Q: The target is an HTH luxR-type domain-containing protein from Actinomycetes.

Target sequence: MTTAPDALGHSPHTDEPPVARVYQKPALSAREIEVLRHWLRGDSKLAVAADLHIALGTVNTHLTRIREKYALVGRDASTKTTLLVRALQDGIITIAEL

Starting minibinder: PSPAERRLQAKMAELKAKMKIVFNTAVKIIENDEDAEHKPTLADVREALNSPGERPIYVEGIEDLGLSKKHADEVFDEALNEVAAELAQ

Here is the predicted structure of the unmutated complex.
């Protein structure tokens, strides 16, 4: 919402801080990070499930939650490629590991 | 070339090597994306890596290596074009 800038004042009288909205890290669990790292390093979901001793359905649930958490902070992660970008940006995986 | 030019060229080459690794990894991921309903294109990869309102990977060249945005953009485009040319072979 905008106001008349200088009559009410202020830079737009919406008070949302730009920094918090522009760049936020999602609150990923340790398990979500493990799933993401394995899947992004080239493992199939079935291989991830085997490596982590969880069901394939659980891998899919984790990936869905990861994508939802990124969407909540305004950072699209709907494809595996965008997830790679997000993981690199957030330090979850490094270029050297690729 | 002058010493300053050599330092600039080295920084650009370093960023380009990193960006090519990222692009080549993204290509492998596209081929193996178990969730994709449609095969993504290189344009989709470019868009994902340069999403609005985000800090794209090539911004690391600006912050870590001290490159101008212009030079980082040039490296980004060069890296993408080189990967695309390699894939066409």
């Amino acid at each position: 919402m905008t106001t008349a800038p200088d009559a009410l004042g202020h830079s737009p009288h919406t008070d949302e801080p730009p920094v918090a909205r522009v760049y936020q890290k999602p609150a990923l669990s340790a398990r979500e990070i493990e799933v993401l790292r394995h899947w992004l390093r080239g493992d199939s979901k079935l291989a991830v499930a085997a490596d982590l001793h969880i069901a394939l359905g659980t891998v899919n649930t984790h990936l869905t939650r990861i994508r939802e958490k990124y969407a909540l902070v305004g950072r699209d992660a709907s494809t595996k490629t965008t997830l790679l970008v997000r993981a690199l940006q957030d330090g979850i995986i490094t270029i050297a590991e690729l | 070339p002058s010493p300053a030019e050599r330092r600039l060229q080295a920084k650009m080459a370093e960023l380009k090597a990193k960006m090519k690794i990222v692009f080549n990894t993204a290509v492998k991921i596209i081929e193996n994306d178990e969730d994709a309903e449609h095969k993504p294109t290189l344009a989709d990869v470019r868009e994902a890596l340069n999403s609005p309102g985000e800090r794209p990977i090539y911004v690391e060249g600006i912050e870590d290596l001290g490159l101008s945005k212009k030079h980082a953009d040039e490296v980004f485009d060069e890296a993408l074009n080189e990967v695309a040319a390699e894939l066409a072979q």

A: All structures and binding effects here are predictions, not measurements, and may be mistaken.

Q: What do the binder substitutions Lys18Phe and Val45Ala do?

A: Predicted binding is weaker. In the starting binder, Lys18 in helix 1 rests against target Ile95, and Val45 in helix 2 against target Thr81. The variant cannot be placed reliably, so the cause is unclear. The starting design remains the template, the best design so far, on which each trial builds.

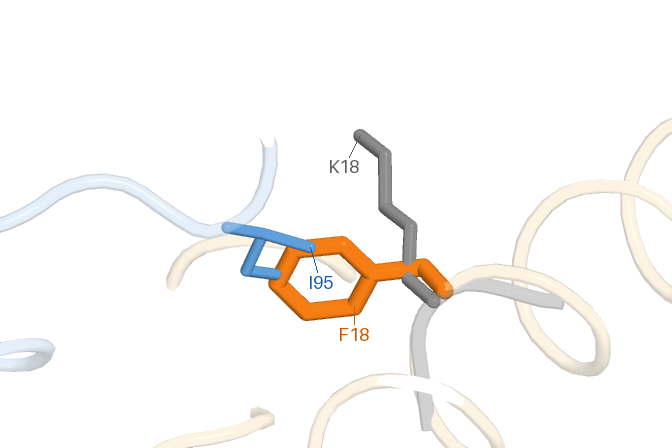
Lys18Phe overlaid on the earlier pose near target Ile95, with the old side chain gray, the new one orange and the target blue. Only one of the repeated predictions is pictured each time, with dashes for its possible hydrogen bonds; a bond that most other predictions lack is treated as absent in the text.

Q: What about Asp44Glu, Val45Ile and Leu67Val?

A: Predicted binding is essentially unchanged. Binder positions 44, in helix 2, and 67, in a loop, have no stable target contact before or after. Ile45 loses valine's contact with target Thr81, and binder Ile21 leaves target Leu98, while binder Glu54 gains target Tyr23. The Val45 contact seems dispensable. The template stays.

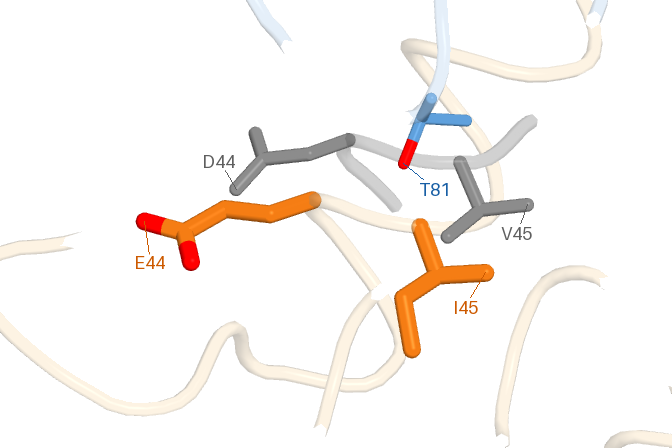
Val45Ile and Asp44Glu, with target Thr81.

Q: And Lys18Leu, Glu34Trp and Glu60Met?

A: This set is predicted to be very damaging. In the template, loop residue Glu34 lies against target Ser44 and Lys45, hydrogen-bonding to target Trp39 and the Lys45 backbone. Binder Lys18 touches target Ile95, which Glu60 in helix 3 only grazes. Tryptophan may be too bulky here, but no dependable pose emerges to confirm that.

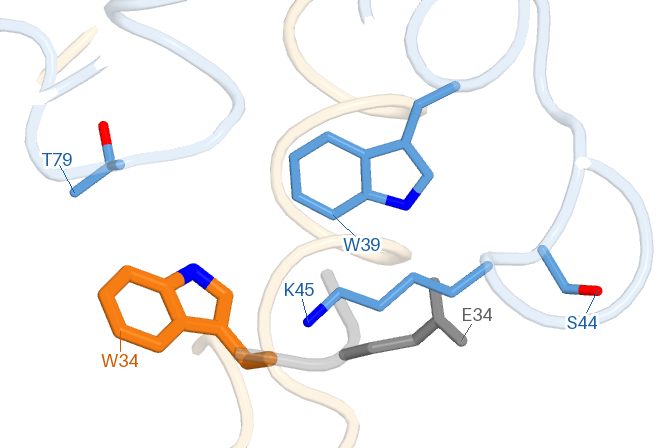
Glu34Trp overlaid on the earlier pose, with target Trp39, Ser44 and Lys45.

Q: How does Glu34Leu with Ala48Gly fare?

A: The pair is predicted to be tolerated, though it is not kept. Leu34 loses the glutamate's contacts, and Gly48 in helix 2 lacks the methyl that touched target Thr82. The binder shifts: its Asp33 and Asp35 release target Lys80 and Arg67, while its Glu54 gains target Thr81 and Thr82 and its Ile57 gains target Arg86. Helix 3 may be compensating for the loop.

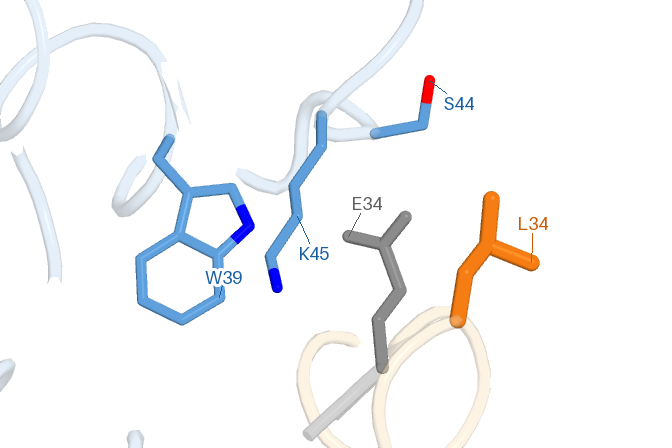
Glu34Leu, with target Trp39, Ser44 and Lys45.

Q: What happens with Asp33Leu and Glu54Gln?

A: Predicted binding is reduced. The template's Asp33 hydrogen-bonds to the backbone of target Lys80, and its Glu54 forms a salt bridge with target Arg75. Leucine's side chain cannot hydrogen-bond and glutamine has no charge, so either loss could matter, although the variant's placement is uncertain.

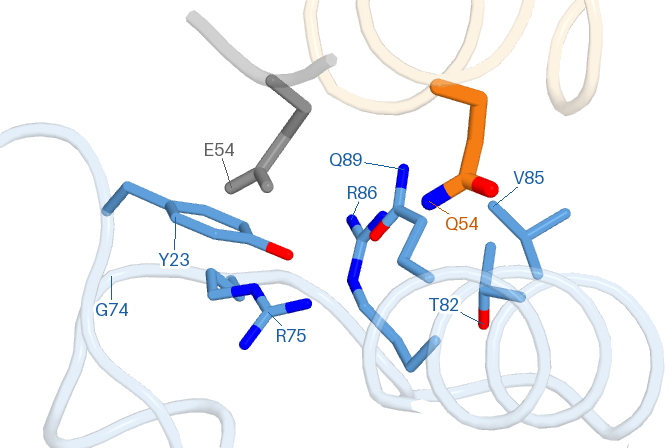
Glu54Gln overlaid on the earlier pose, with target residues including Tyr23, Arg75 and Arg86.

Q: And Glu54Phe with Glu63Gln?

A: The predicted effect is negative. Phenylalanine cannot keep the salt bridge to target Arg75, while binder Glu63 in helix 3 has no lasting contact to lose. That points tentatively to position 54, with no trustworthy pose to check.

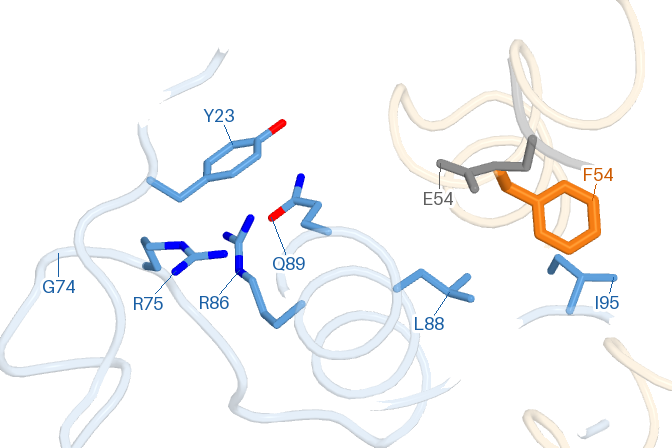
Glu54Phe, with target residues including Tyr23, Arg75 and Gln89.

Q: What do Lys18Arg and Pro56Asn do?

A: They make the design far less likely to bind, by the model. Arginine keeps the charge of binder Lys18 but changes the shape beside target Ile95. Binder Pro56 only brushes target Gln89, though its rigid ring may help shape helix 3. The variant has no clear placement, and these modest contacts do not explain so large a drop.

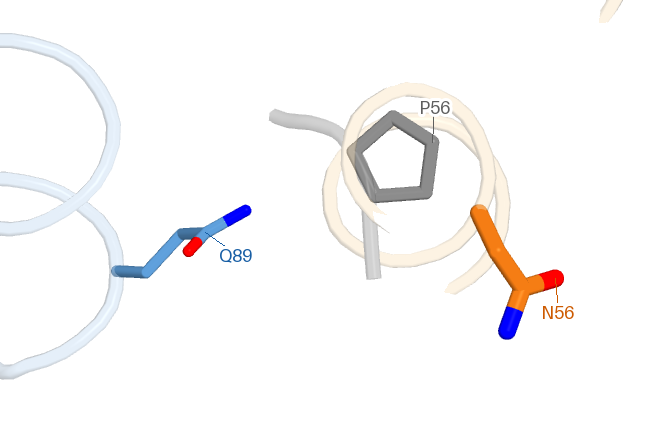
Pro56Asn overlaid on the earlier pose, with target Gln89.

Q: How about Thr25Ser and Glu34Val?

A: Predicted binding is about the same, so the template stands. Ser25 in helix 1 keeps threonine's contact with target Leu98, while Val34 loses the glutamate's contacts. As the binder shifts, its Ile21, Asp33 and Asp35 also lose interactions, but its Glu54, Ile57 and Tyr58 gain target Thr81, Arg86 and Val85, respectively. Again, the loop's contacts look replaceable.

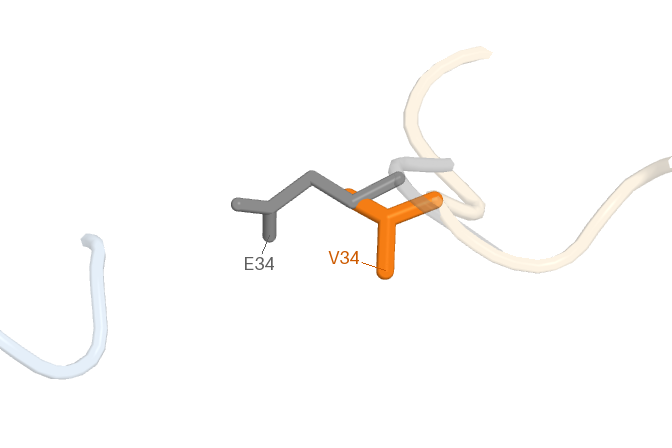
Glu34Val, with the old binder overlaid on the new pose and no target residue near enough to draw.

Q: What comes of Ile29Thr and Glu34Tyr?

A: Predicted binding is much weaker, with no convincing pose. Ile29 in helix 1 sits against target Leu40, Lys80 and Leu84, a largely greasy patch that smaller, polar threonine probably suits poorly. A bulky ring replacing binder Glu34 could also contribute.

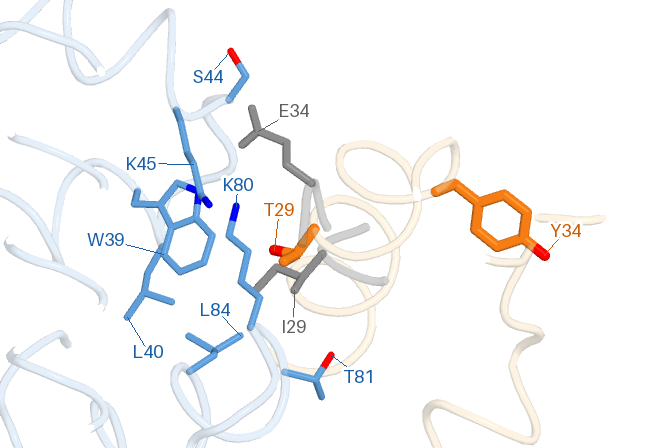
Ile29Thr and Glu34Tyr, with target residues including Trp39, Leu40, Lys80 and Leu84.

Q: And Ala26Asp with Asp33Arg?

A: The predicted effect is strongly negative. Ala26 in helix 1 lies at the edge of target Leu84, where aspartate would put charge beside a hydrophobic group. Arg33 would put positive charge where the binder's aspartate meets target Lys80. Both are plausible penalties, but the variant's position is unresolved.

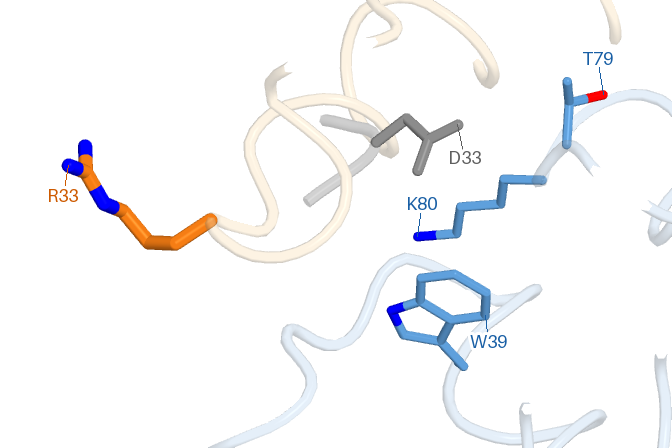
Asp33Arg overlaid on the earlier pose, with target Trp39, Thr79 and Lys80.

Q: What about Thr25Ile and Asp35Asn?

A: Predicted binding is greatly reduced. The binder's loop residue Asp35 forms salt bridges with target Lys45 and Arg67, which neutral asparagine cannot retain. Isoleucine might also crowd the spot where binder Thr25 meets target Leu98. No reliable pose distinguishes these possibilities.

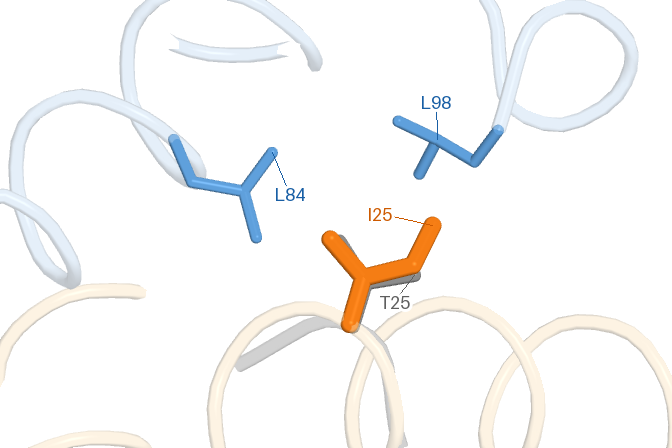
Thr25Ile overlaid on the earlier pose, with target Leu84 and Leu98.

Q: How do Ile29Phe and Glu63Gln fare?

A: Predicted binding is much stronger, and this becomes the template. Phe29 keeps isoleucine's contacts with target Leu40, Lys80 and Leu84 and also reaches Thr81. The binder shifts, bringing its Ala26 onto target Thr81 and its Glu54 into hydrogen bonds with target Thr79 and Thr81, while its Asp33 and Glu34 release target Lys80 and Trp39. Position 63 holds no contact either way, so the larger ring covering the hydrophobic patch is the likelier cause, though it is not tested alone.

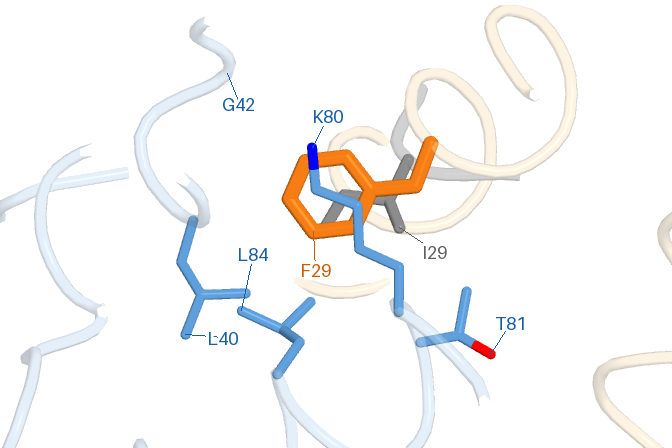
Ile29Phe, with target residues including Leu40, Lys80, Thr81 and Leu84.

Q: What do Glu34Arg and Ile57His do?

A: They are predicted to be damaging. Binder Glu34 now only skims target Ser44, and arginine finds no stable partner. Ile57 in helix 3 lies against target Thr82, Val85 and Arg86; the more polar histidine loses Thr82. Binder Ile21 and Ala26 also lose contacts, suggesting a looser fit overall.

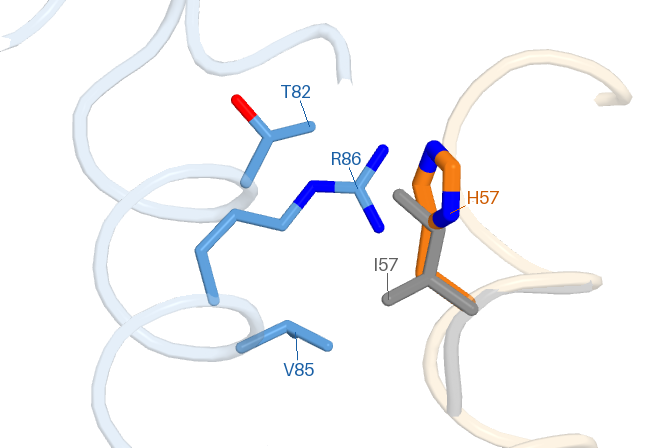
Ile57His, with the old binder overlaid on the new pose beside target Thr82, Val85 and Arg86.

Q: And Glu60Ile with Asp64Glu?

A: By the model, this variant is much less likely to bind. In the template's helix 3, Asp64 rests on and hydrogen-bonds to target Tyr23, while Glu60 lightly touches target Tyr23 and Gln89. Neither replacement holds a contact, and the binder takes a different pose. Polarity at 60, side-chain length at 64, or both may matter.

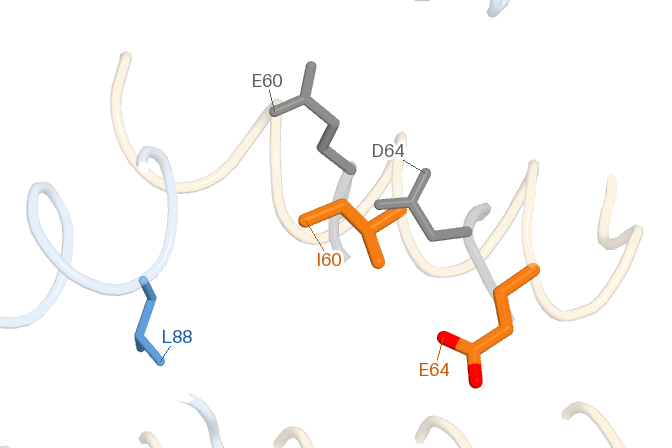
Glu60Ile and Asp64Glu, with the old binder overlaid on the new pose beside target Leu88.

Q: What happens with Ala17Lys, Glu37Asp and Asp44Glu?

A: Predicted binding is improved, and all three enter the template. These positions, in helix 1, a loop and helix 2, have no persistent target contact before or after. Elsewhere, binder Asp64 gains a salt bridge with target Arg21. The benefit appears indirect, and the contacts do not reveal which substitution supplies it.

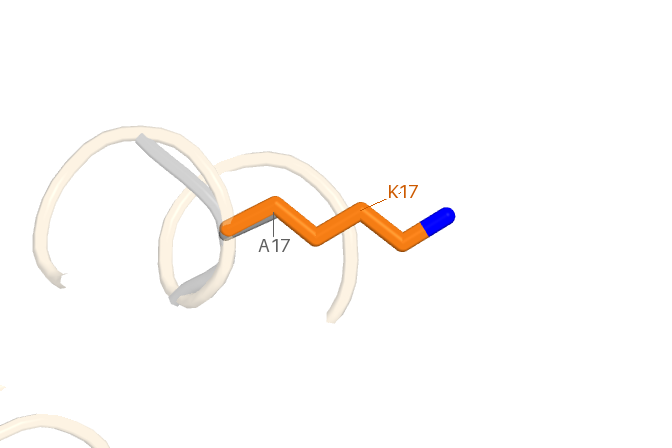
Ala17Lys, with the old binder overlaid on the new pose and no target residue near enough to draw.

Q: How about Leu15Val and Gly61Tyr?

A: The predicted effect is positive, and both are carried forward. Gly61 in helix 3 has no stable contact, whereas tyrosine reaches target Val85, Leu88, Gln89 and Ile95. Binder Leu49 and Tyr58 also settle against target Thr81, with Tyr58 hydrogen-bonding to its backbone. Position 15 in helix 1 stays out of the interface, so the ring probably helps by filling a mostly hydrophobic gap, although the two substitutions are not separated.

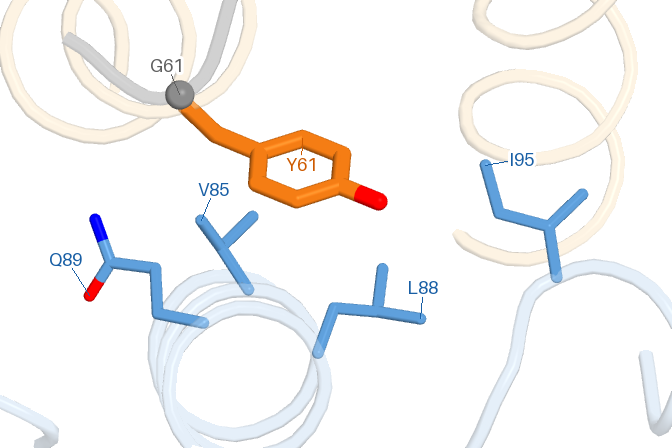
Gly61Tyr, with target Val85, Leu88, Gln89 and Ile95.

Q: What do Ile57Tyr and Lys70Ala do?

A: Predicted binding is practically unchanged, and neither is kept. Tyr57 retains isoleucine's partners and adds target Asp76, hydrogen-bonding to its backbone. However, binder Ala26 and Leu49 lose target Thr81, and binder Glu54 loses target Thr82, perhaps cancelling the gain. Position 70 in helix 4 makes no regular contact in either form.

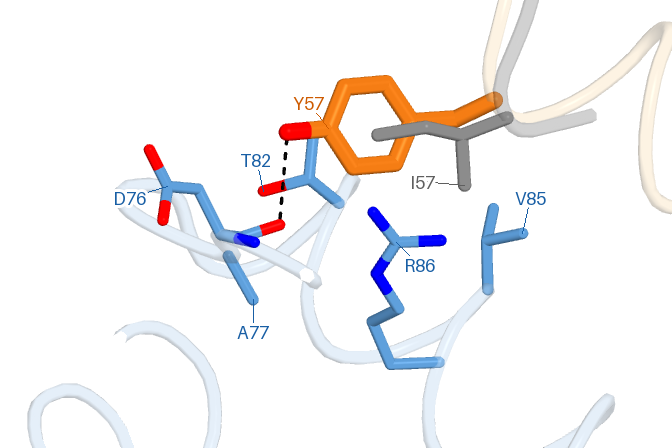
Ile57Tyr, with target residues including Asp76, Thr82, Val85 and Arg86.

Q: And Ile21Val, Glu54Thr and His71Asn?

A: These are predicted to be tolerated, leaving the template as it is. In helix 1, the shorter Val21 keeps target Ile95 but loses Leu98. Thr54 still touches target Thr82 but lacks glutamate's hydrogen bonds to target Thr79 and Thr81. Asn71 in helix 4 hydrogen-bonds to target Asp15, where histidine has no steady partner. Either that offsets the losses, or the lost contacts contribute little.

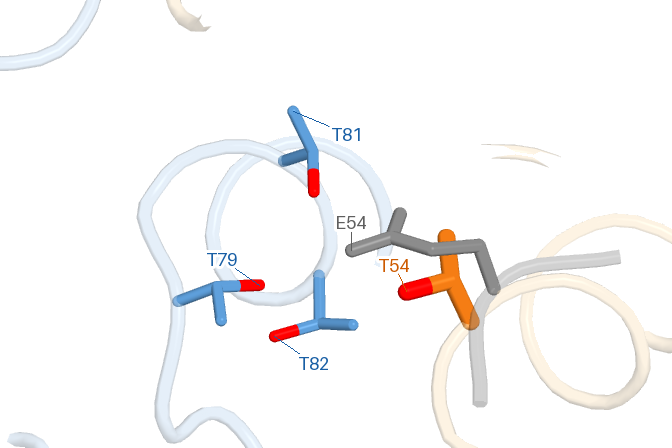
Glu54Thr, with target Thr79, Thr81 and Thr82.

Q: Which design is best overall?

A: The template carrying Leu15Val, Ala17Lys, Ile29Phe, Glu37Asp, Asp44Glu, Gly61Tyr and Glu63Gln. Its predicted binding is far stronger than the starting design's, and its interface is modelled with confidence.

Final sequence: PSPAERRLQAKMAEVKKKMKIVFNTAVKFIENDEDADHKPTLAEVREALNSPGERPIYVEYIQDLGLSKKHADEVFDEALNEVAAELAQ

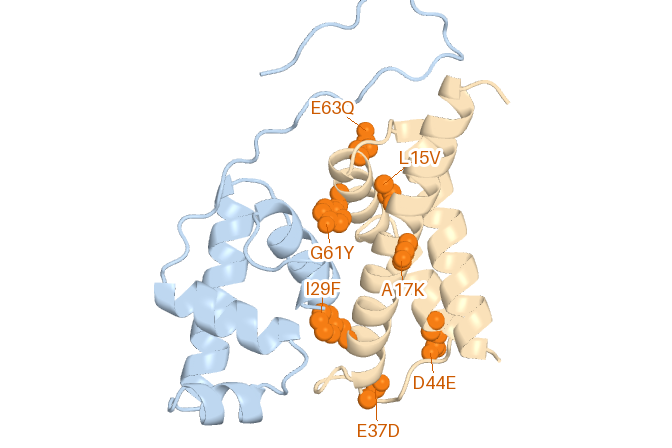
The whole final complex, with the target pale blue, the binder pale orange and side chains that differ from the start as orange spheres.

Q: What does this target want from a binder?

A: The predictions favor hydrophobic coverage from helices 1 and 3. Aromatic rings appear to suit binder position 29, against target Leu40, Lys80 and Leu84, and position 61, against target Val85, Leu88, Gln89 and Ile95. Binder Ile21, Val22, Ile57 and Tyr58 extend that surface, with tyrosine also tolerated at 57.

At the polar edge, they favor binder Glu60 and Asp64, which both meet target Arg21 and Tyr23, with Glu60 also pairing with target Arg86. Binder position 54 accepts glutamate or threonine in the final pose, and position 34 accepts leucine or valine in the starting design.

The predictions argue against threonine at binder position 29, histidine at 57, aromatic rings at 34, aspartate at 26, removing the loop's acids at 33 and 35, replacing Lys18, or altering Glu60 and Asp64 together. Each of those warnings comes from combined substitutions, so the blame on any single residue remains an inference.